Nanobody edits against a PemK/MazF family toxin

The target was a type II toxin-antitoxin system PemK/MazF family toxin from the Terrabacteria group.

Target sequence: MVTAATPAHGELWHYLPTIAGREKPSSLGGDRVLIVSRTAANAILPTVLAVPVELTPKMPGLAVPFSDADPLPGLSAVVYRITPVYRPWLQDRIGVVSESTLRQVVGALVGLVAPDTVISPER

Starting nanobody, numbered sequentially rather than by an antibody scheme: EVQLVESGGGLVQPGGSLTLSCAASGFTISNYLMAWYRQAPGKKRELVAYILSSGRTDYMKSVKGRFTISRDNAKNSVYLQMNSLRAEDTAVYYCAARSPDTSSPYWGQGTLVTVSS

The predicted pose of the binder on its target:
């Protein structure tokens, strides 16, 4: 069980929400998360913000698929299910997603929380 | 030259067992994520199981409890023990390796598993 390293932005992890005594993840269908919070915040806070990564998302058009450049092609990041995750629930690091995939995930998150009106960039 | 070579496929009856092997050459697997994928006729390639360098494993739901992935870093090889085989397990099985930097996936050529009575 890995407990030492700060989870980094863009890392894919196995995670196990603890109830004391549980040691085995259940399946490919729900035990992985992609870290989306910044590494500097992850170093300070007891939780990270993460997005579930699933093989068969219920709404595939609302998920960001992994490509061949990612650790597990065929899985998808289900961005609308973003959730805080306690750092001790993170078990093993699976890998790092590509910059392109991470950009798509962050873009989808921004789209979900953007104001209902168009915002002009400030100069 | 980097290669992944699968072996052990064949024809087997439902309920039977097979062991697939994946031998790597041209690189060492010890710090790689190793995985098995399969592709049935007319279907997309799908993840079956993977094993991390730490030894942690995970499986697709339909094979959990029937299939076991393992690695032998000293032999530079990965295995898939398939038990209680079903007709829906019929597919070409591919071995895959991913380096720690995720930018250099390697794929094998595949081995055919046919489960029929």
């Amino acid at each position: 069980m890995v407990t030492a390293a700060t989870p980094a932005h863009g890392e894919l992890w196995h995670y196990l929400p603890t109830i004391a005594g549980r040691e085995k993840p259940s399946s490919l269908g729900g035990d992985r998360v992609l870290i989306v919070s910044r590494t500097a915040a992850n170093a300070i806070l007891p939780t990270v913000l993460a997005v579930p990564v699933e093989l068969t998302p219920k709404m595939p058009g609302l998920a960001v698929p992994f490509s061949d450049a990612d650790p597990l092609p065929g899985l998808s990041a289900v961005v609308y299910r973003i959730t805080p995750v306690y750092r001790p629930w993170l078990q093993d690091r699976i890998g790092v997603v590509s910059e392109s995939t991470l950009r798509q995930v962050v873009g989808a998150l921004v789209g979900l929380v953007a104001p209902d009106t168009v915002i002009s960039p400030e100069r | 030259e980097v290669q992944l070579v699968e072996s052990g496929g064949g024809l087997v009856q439902p309920g039977g067992s097979l062991t697939l092997s994946c031998a790597a050459s041209g690189f060492t697997i010890s710090n790689y994520l190793m995985a098995w994928y399969r592709q049935a006729p007319g279907k997309k390639r799908e993840l079956v199981a993977y094993i991390l360098s730490s030894g942690r494993t995970d499986y697709m739901k339909s094979v959990k409890g029937r299939f076991t992935i393992s690695r032998d870093n000293a032999k530079n090889s990965v295995y898939l023990q398939m038990n209680s085989l079903r007709a829906e397990d019929t597919a070409v099985y591919y071995c895959a390796a991913r380096s720690p930097d995720t930018s250099s996936p390697y794929w094998g050529q595949g081995t055919l598993v046919t489960v029929s009575s």

All structures and outcomes here were predicted by computation, and none was measured in an experiment.

1. Changing binder serine 54 to histidine in CDR2 and threonine 102 to tryptophan in CDR3 made no appreciable predicted difference. His54 kept the serine's hydrogen bond to target Asp92 and also packed against it, while binder Leu52 lost contact with that aspartate. Neither residue at 102 touched the target consistently, so the added bulk apparently went unused. The starting design remained the template, meaning the best design so far, on which each trial was built and against which it was compared.

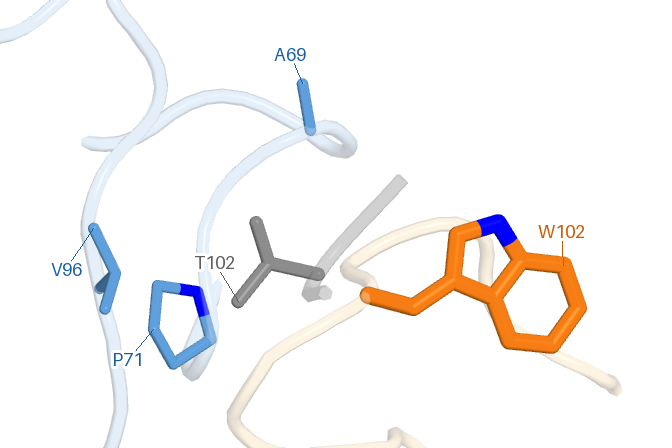
Threonine 102 to tryptophan, with the old side chain gray, the new one orange, and target Ala69, Pro71 and Val96 blue. In every panel, a dashed line is a polar contact in that particular model; only those that persist from model to model count as bonds in the text.

2. Leucine 52 to methionine with aspartate 58 to glutamine, both in CDR2, was predicted to be neutral and was not kept. Met52 stayed against target Ile94 but exchanged Asp92 for His14, and binder Arg56 stopped packing against Asp92. Gln58 gave up the aspartate's salt bridge to target Arg32, but hydrogen-bonded to His14 and removed a negative charge from beside target Asp31. These effects may have offset one another.

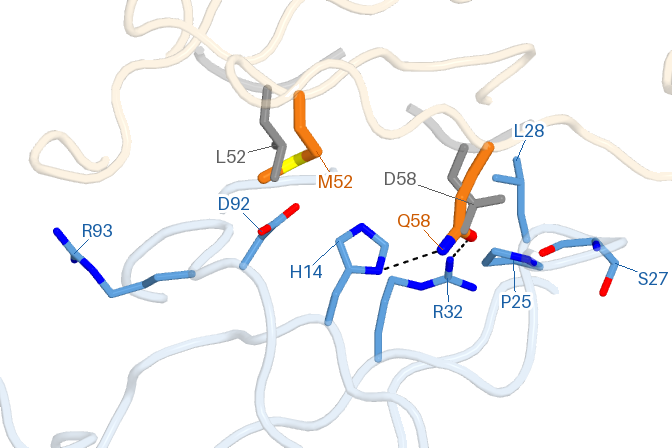
Aspartate 58 to glutamine and leucine 52 to methionine, with target His14, Leu28, Arg32 and Asp92.

3. Aspartate 58 to leucine, alone, brought a large predicted loss and was dropped. The aspartate had paired with target Arg32 and rested against Leu28; the variant could not be placed reliably on the target. Since glutamine had been tolerated, the position probably needed hydrogen-bonding ability more than a negative charge, and leucine offered neither.

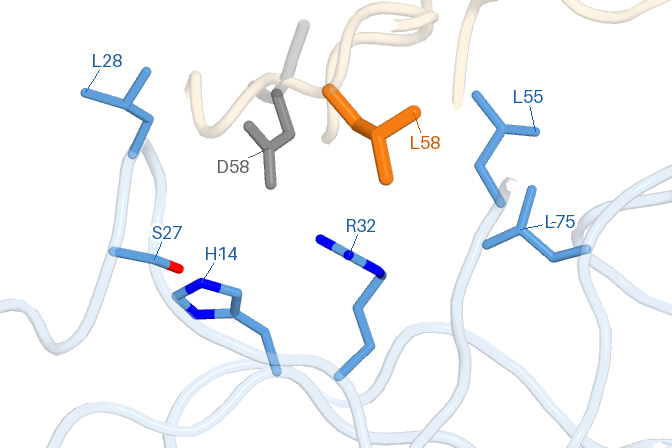
Aspartate 58 to leucine, with target His14, Leu28 and Arg32.

4. Serine 54 to glutamate plus arginine 56 to histidine, in CDR2, was expected to hurt badly, so the template stood. Both original residues had engaged target Asp92, the serine by a hydrogen bond and the arginine by a salt bridge. No dependable binding geometry emerged. Removing a positive charge while adding a negative one near an aspartate plausibly caused repulsion, though neither edit was isolated.

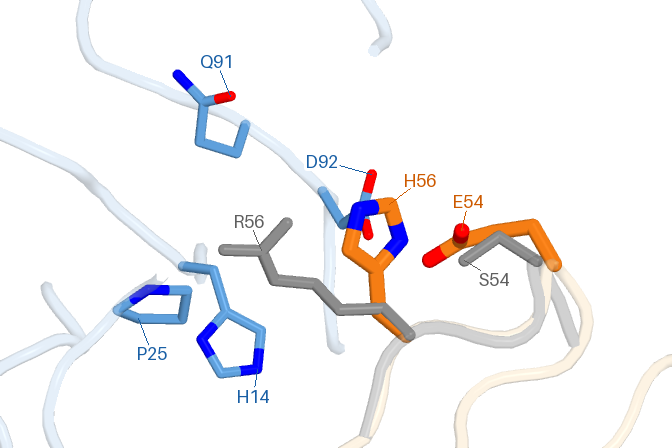
Arginine 56 to histidine and serine 54 to glutamate, laid onto the template's pose, with target His14, Gln91 and Asp92.

5. Pairing leucine 52 to glutamate with arginine 56 to glutamine gave a large predicted loss, and both were discarded. Leu52 had lain against target Asp92 and Ile94, and Arg56 against His14, Gln91 and Asp92. The variant's placement was too uncertain to read, but the pair again made CDR2 more negative opposite an acidic residue, a likely mismatch.

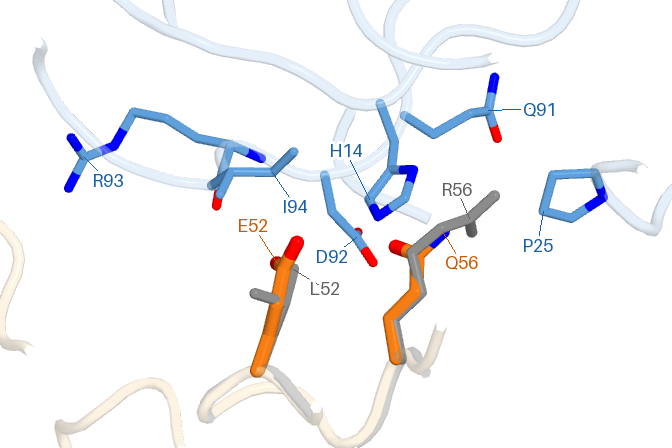
Arginine 56 to glutamine and leucine 52 to glutamate, laid onto the template's pose, with target His14, Asp92 and Ile94.

6. Leucine 52 to phenylalanine and threonine 102 to aspartate were together expected to hurt severely, and were left behind. The modelled complex was unreliable. Because Thr102 had made no steady contact, it was tempting to blame a rigid ring crowding the leucine's place beside target Ile94, but the new charge in CDR3 could also have contributed.

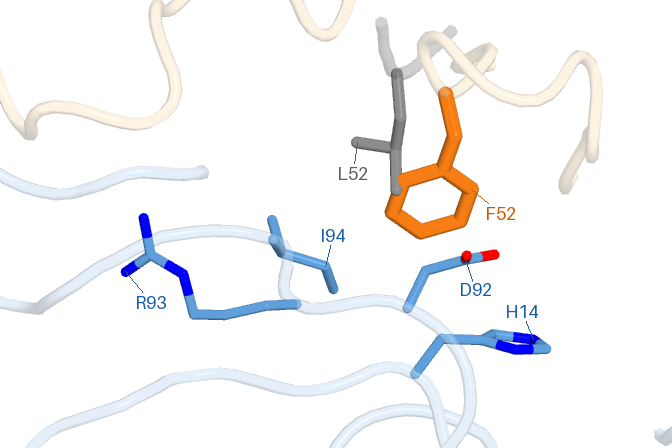
Leucine 52 to phenylalanine, with target His14, Asp92, Arg93 and Ile94.

7. Serine 54 to lysine with tyrosine 59 to leucine, both in CDR2, produced a predicted gain and became the template. Lys54 only grazed target Asp92, losing the serine's hydrogen bond, and Leu59 lost the tyrosine's faint contact with target Leu28. New packing appeared in the binder's framework instead: Tyr37 against target Pro73, Leu47 against target Leu75, and Met60 against target Leu55. A small shift in seating, or a favorable charge near Asp92, may have been responsible, but neither edit could be credited alone.

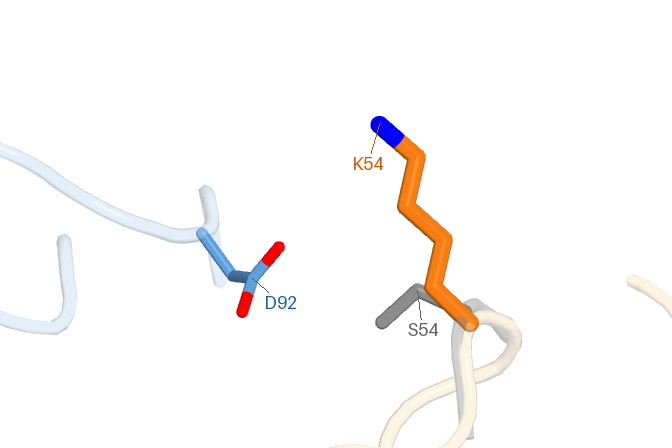
Serine 54 to lysine, with target Asp92.

8. Leucine 52 to histidine, combined with aspartate 101 to lysine in CDR3, led to a large predicted loss and was not retained. There was no trustworthy pose to inspect. Histidine put a polar ring where leucine had met target Ile94, while lysine replaced the salt-bridge partner of target Arg93 with a like charge. Either could have disrupted the interface.

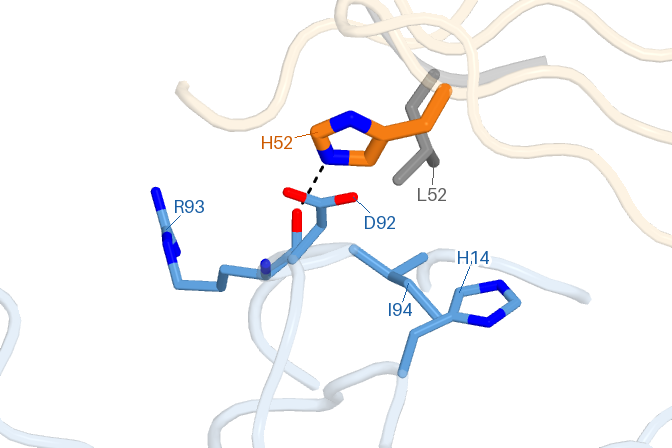
Leucine 52 to histidine, with target His14, Asp92, Arg93 and Ile94.

9. On its own, leucine 52 to tyrosine was expected to hurt greatly, and the leucine stayed. This edit was enough to leave the binder without a well-defined position. The space beside target Asp92 and Ile94 had accepted leucine and flexible methionine, so it probably suited an aliphatic chain better than a broad aromatic ring.

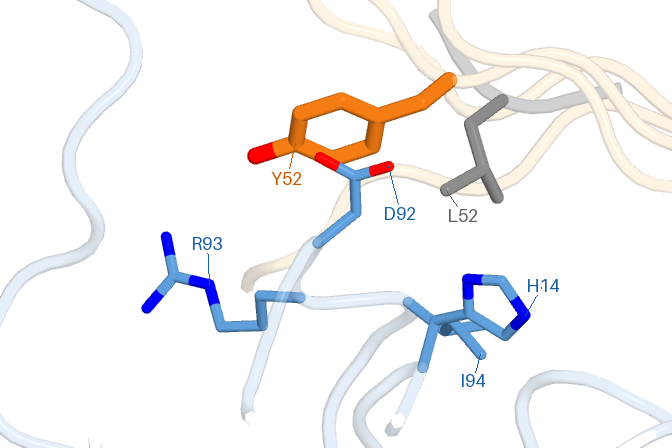
Leucine 52 to tyrosine, with target His14, Asp92, Arg93 and Ile94.

10. Arginine 56 to serine came out as a predicted loss and was set aside. Ser56 hydrogen-bonded to target Asp92, but the salt bridge was gone, along with the arginine's packing against His14, Gln91 and Asp92. Binder Asp58 also lost contact with His14. A short polar group apparently could not replace the arginine's combination of reach and charge.

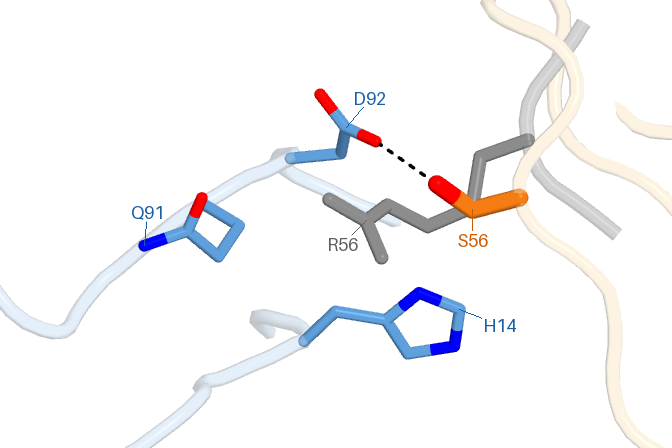
Arginine 56 to serine, with target His14, Gln91 and Asp92.

11. Leucine 52 to glutamate, this time alone, gave a large predicted loss, leaving the template unchanged. Even with binder Arg56 intact, no credible complex was modelled. A carboxylate would be a poor neighbor for both hydrophobic Ile94 and acidic Asp92 on the target, which may also have accounted for much of trial 5.

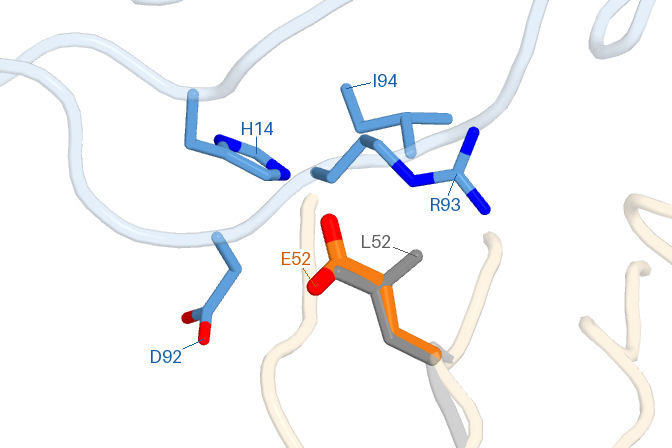
Leucine 52 to glutamate, laid onto the template's pose, with target His14, Asp92 and Ile94.

12. Changing lysine 54 to serine and arginine 98 to lysine left the prediction about level, and neither was adopted. Ser54 recovered its hydrogen bond to target Asp92. In CDR3, Lys98 still touched target Pro71 but lacked the arginine's hydrogen bonds to the backbone of Asp68, Asp70 and Pro71. Binder Pro105 gained packing against target Asp68, while binder Asp58 lost it against His14. The backbone bonds were therefore either dispensable or compensated for.

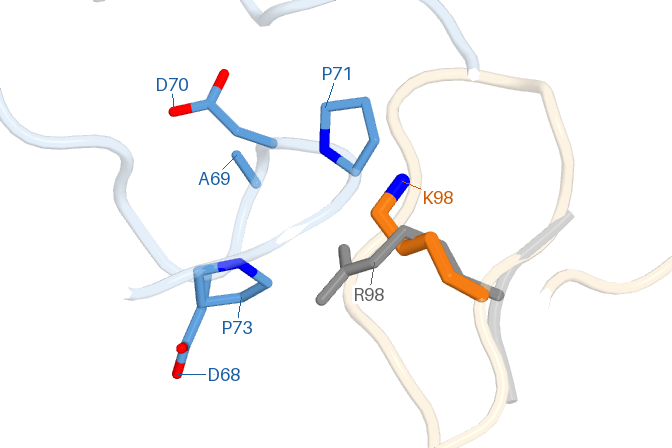
Arginine 98 to lysine, with target Asp68, Asp70, Pro71 and Pro73.

13. Tyrosine 50 to asparagine in CDR2, with proline 100 to leucine in CDR3, was expected to hurt heavily and was dropped. Tyr50 had hydrogen-bonded to target His14 and Arg32 while packing against His14 and Leu72, and Pro100 had shared a backbone hydrogen bond with target Val96. The variant had no reliable placement. Asparagine was probably too short to span the tyrosine's partners, and leucine may have reshaped CDR3, but the effects could not be separated.

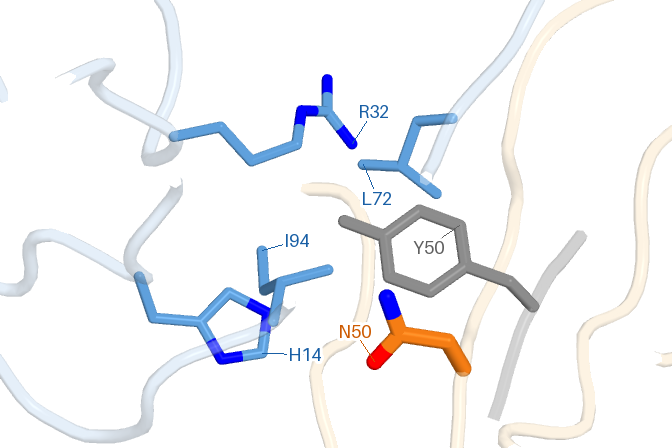
Tyrosine 50 to asparagine, with target His14, Arg32, Leu72 and Ile94.

14. Leucine 33 to histidine in CDR1, alongside arginine 56 to tyrosine, yielded a predicted loss and was not kept. His33 left target Leu72 to touch Ile94 and hydrogen-bond to its backbone. Tyr56 lay against target His14 but could not form the salt bridge to Asp92, and binder Tyr50 lost its hold on His14. New contacts elsewhere, including binder Lys61 with target Thr56, suggested a shifted pose that did not repay those losses.

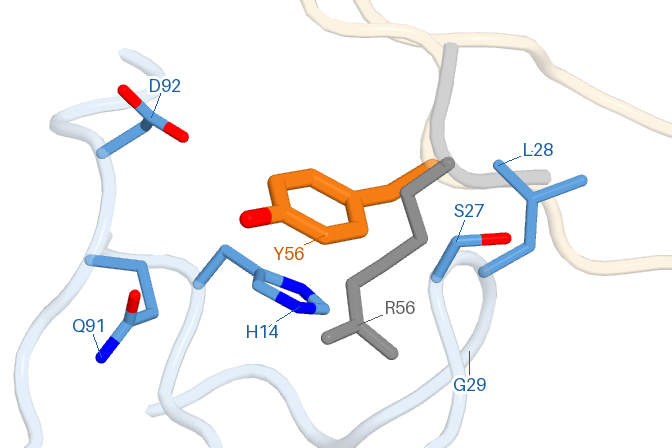
Arginine 56 to tyrosine, with the old binder laid onto the new pose, and target His14, Leu28, Gln91 and Asp92.

15. For arginine 56 to phenylalanine with aspartate 101 to phenylalanine, the predicted loss was large, and the template held. The edits removed the salt bridges to target Asp92 and Arg93, respectively, and the binding arrangement became uncertain. These adjacent, oppositely charged target residues seemed to prefer complementary charges over nonpolar rings, although each edit's share was unknown.

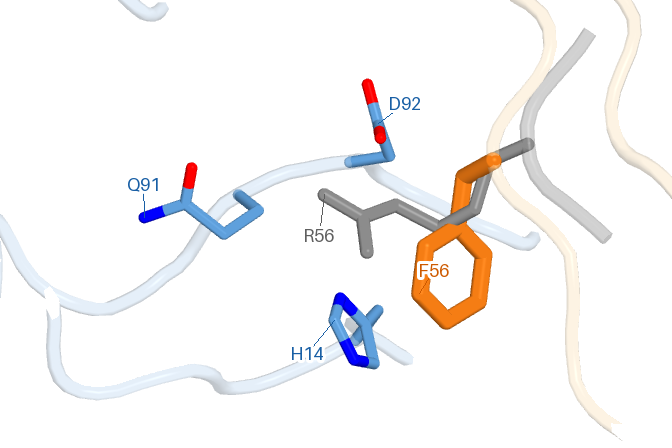
Arginine 56 to phenylalanine, with target His14, Gln91 and Asp92.

16. Leucine 33 to isoleucine with arginine 98 to threonine was expected neither to help nor to hurt, and was not carried forward. Ile33 packed against target Ile94 instead of Leu72. Thr98 retained packing and a backbone hydrogen bond at target Pro71, but no longer reached Asp68 or Asp70. Binder Pro105 picked up target Pro73, and binder Tyr50 lost its bond to target Arg32. A benefit from one edit could have masked a cost from the other.

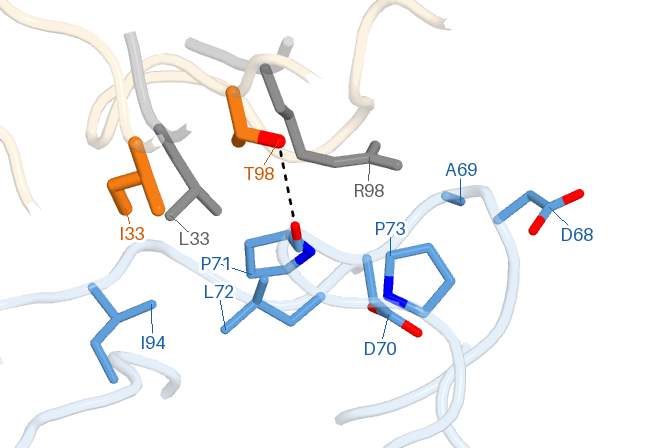
Arginine 98 to threonine and leucine 33 to isoleucine, with target Asp68, Pro71, Leu72 and Ile94.

17. Leucine 33 to isoleucine with leucine 59 to tyrosine was expected to help, and this variant became the template. Ile33 again exchanged target Leu72 for Ile94, a reasonable hydrophobic match for its branched side chain. The restored Tyr59, like the leucine, had no steady target contact. Some packing disappeared, including binder Leu47 with target Leu72 and binder Met60 with target Leu55. The contacts did not settle which edit mattered.

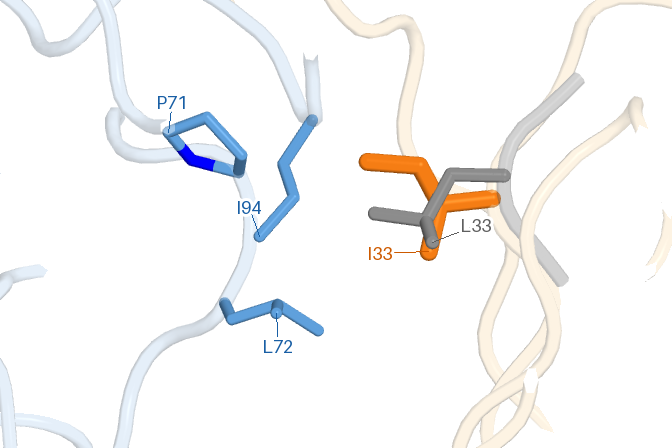
Leucine 33 to isoleucine, with target Pro71, Leu72 and Ile94.

18. Leucine 52 to lysine resulted in a large predicted loss and was discarded. Leucine had rested against target Ile94, whereas the lysine variant could not be positioned with confidence. Although target Asp92 was nearby, a positive charge fared as poorly as a negative one, suggesting that nonpolar fit governed this position.

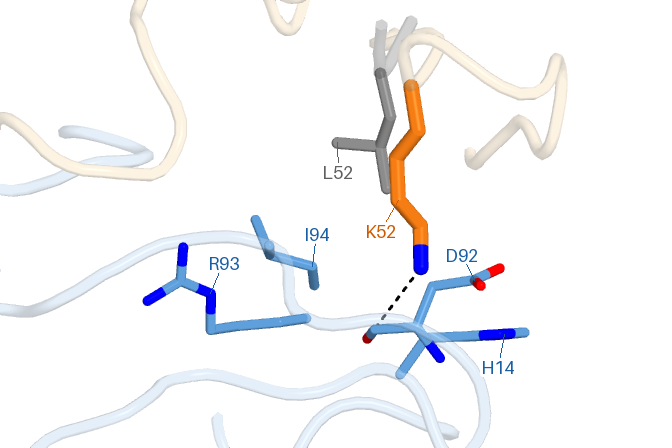
Leucine 52 to lysine, with target His14, Asp92, Arg93 and Ile94.

19. Proline 105 to serine in CDR3 gave a predicted gain and was kept. The proline had only brushed target Asp68, and the serine made no lasting contact. Binder Asp58 no longer sat close to the like-charged target Asp31, and binder Ser103 lost its packing against target Ala69. Releasing the proline's backbone constraint may have let the loop settle differently, but direct contacts did not explain the gain.

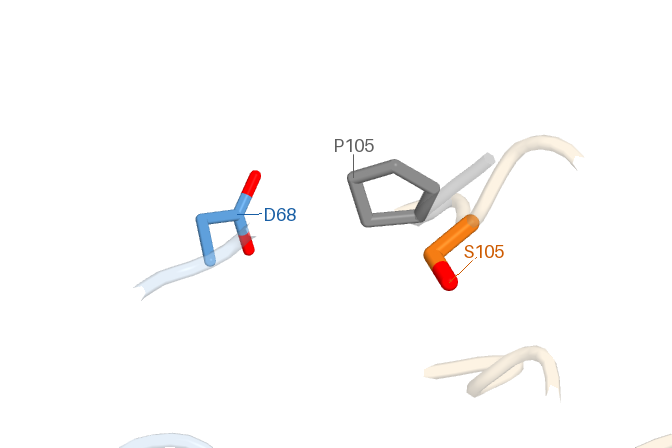
Proline 105 to serine, with target Asp68.

The best design overall came from trial 19 and represented a large predicted gain over the start, with a confidently modelled interface. It carried leucine 33 to isoleucine, serine 54 to lysine and proline 105 to serine, with position 59 back at tyrosine.

Final sequence: EVQLVESGGGLVQPGGSLTLSCAASGFTISNYIMAWYRQAPGKKRELVAYILSKGRTDYMKSVKGRFTISRDNAKNSVYLQMNSLRAEDTAVYYCAARSPDTSSSYWGQGTLVTVSS

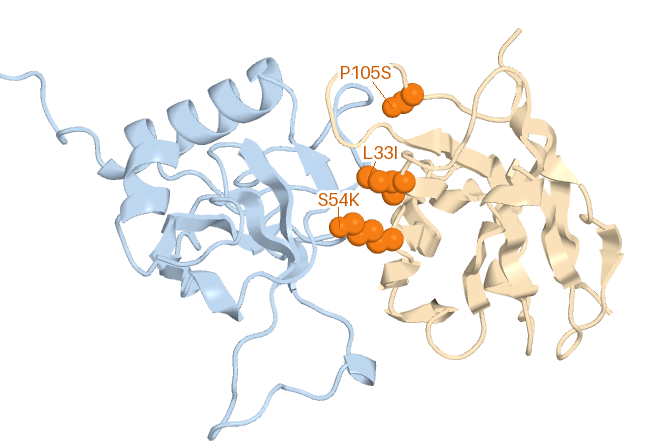
The whole final complex, with the target pale blue, the binder pale orange, and side chains that differ from the start as orange spheres.

Against this target, the predictions favored a closely matched CDR2. Binder position 52 called for leucine, or perhaps methionine, against target Ile94. Position 56 did best with arginine, long enough to lie against target His14 and charged to pair with Asp92. Position 58 preferred a polar side chain near target His14 and Arg32. Binder Tyr50, spanning target His14 and Leu72, also looked worth preserving, as did binder Pro100 and Asp101, though these were only changed in pairs with other edits.

Around that core, the favored design placed binder Ile33 against target Ile94. It engaged the target loop from Asp68 to Leu75 through CDR3 Arg98 and the unedited framework residues Tyr37, Leu47 and Trp107. Binder positions 54, 59 and 98 appeared more forgiving in the combinations tried, and serine was preferred to proline at 105. The predictions argued against rings or charges at 52, leucine at 58, giving up the arginine at 56, and adding negative charge opposite target Asp92.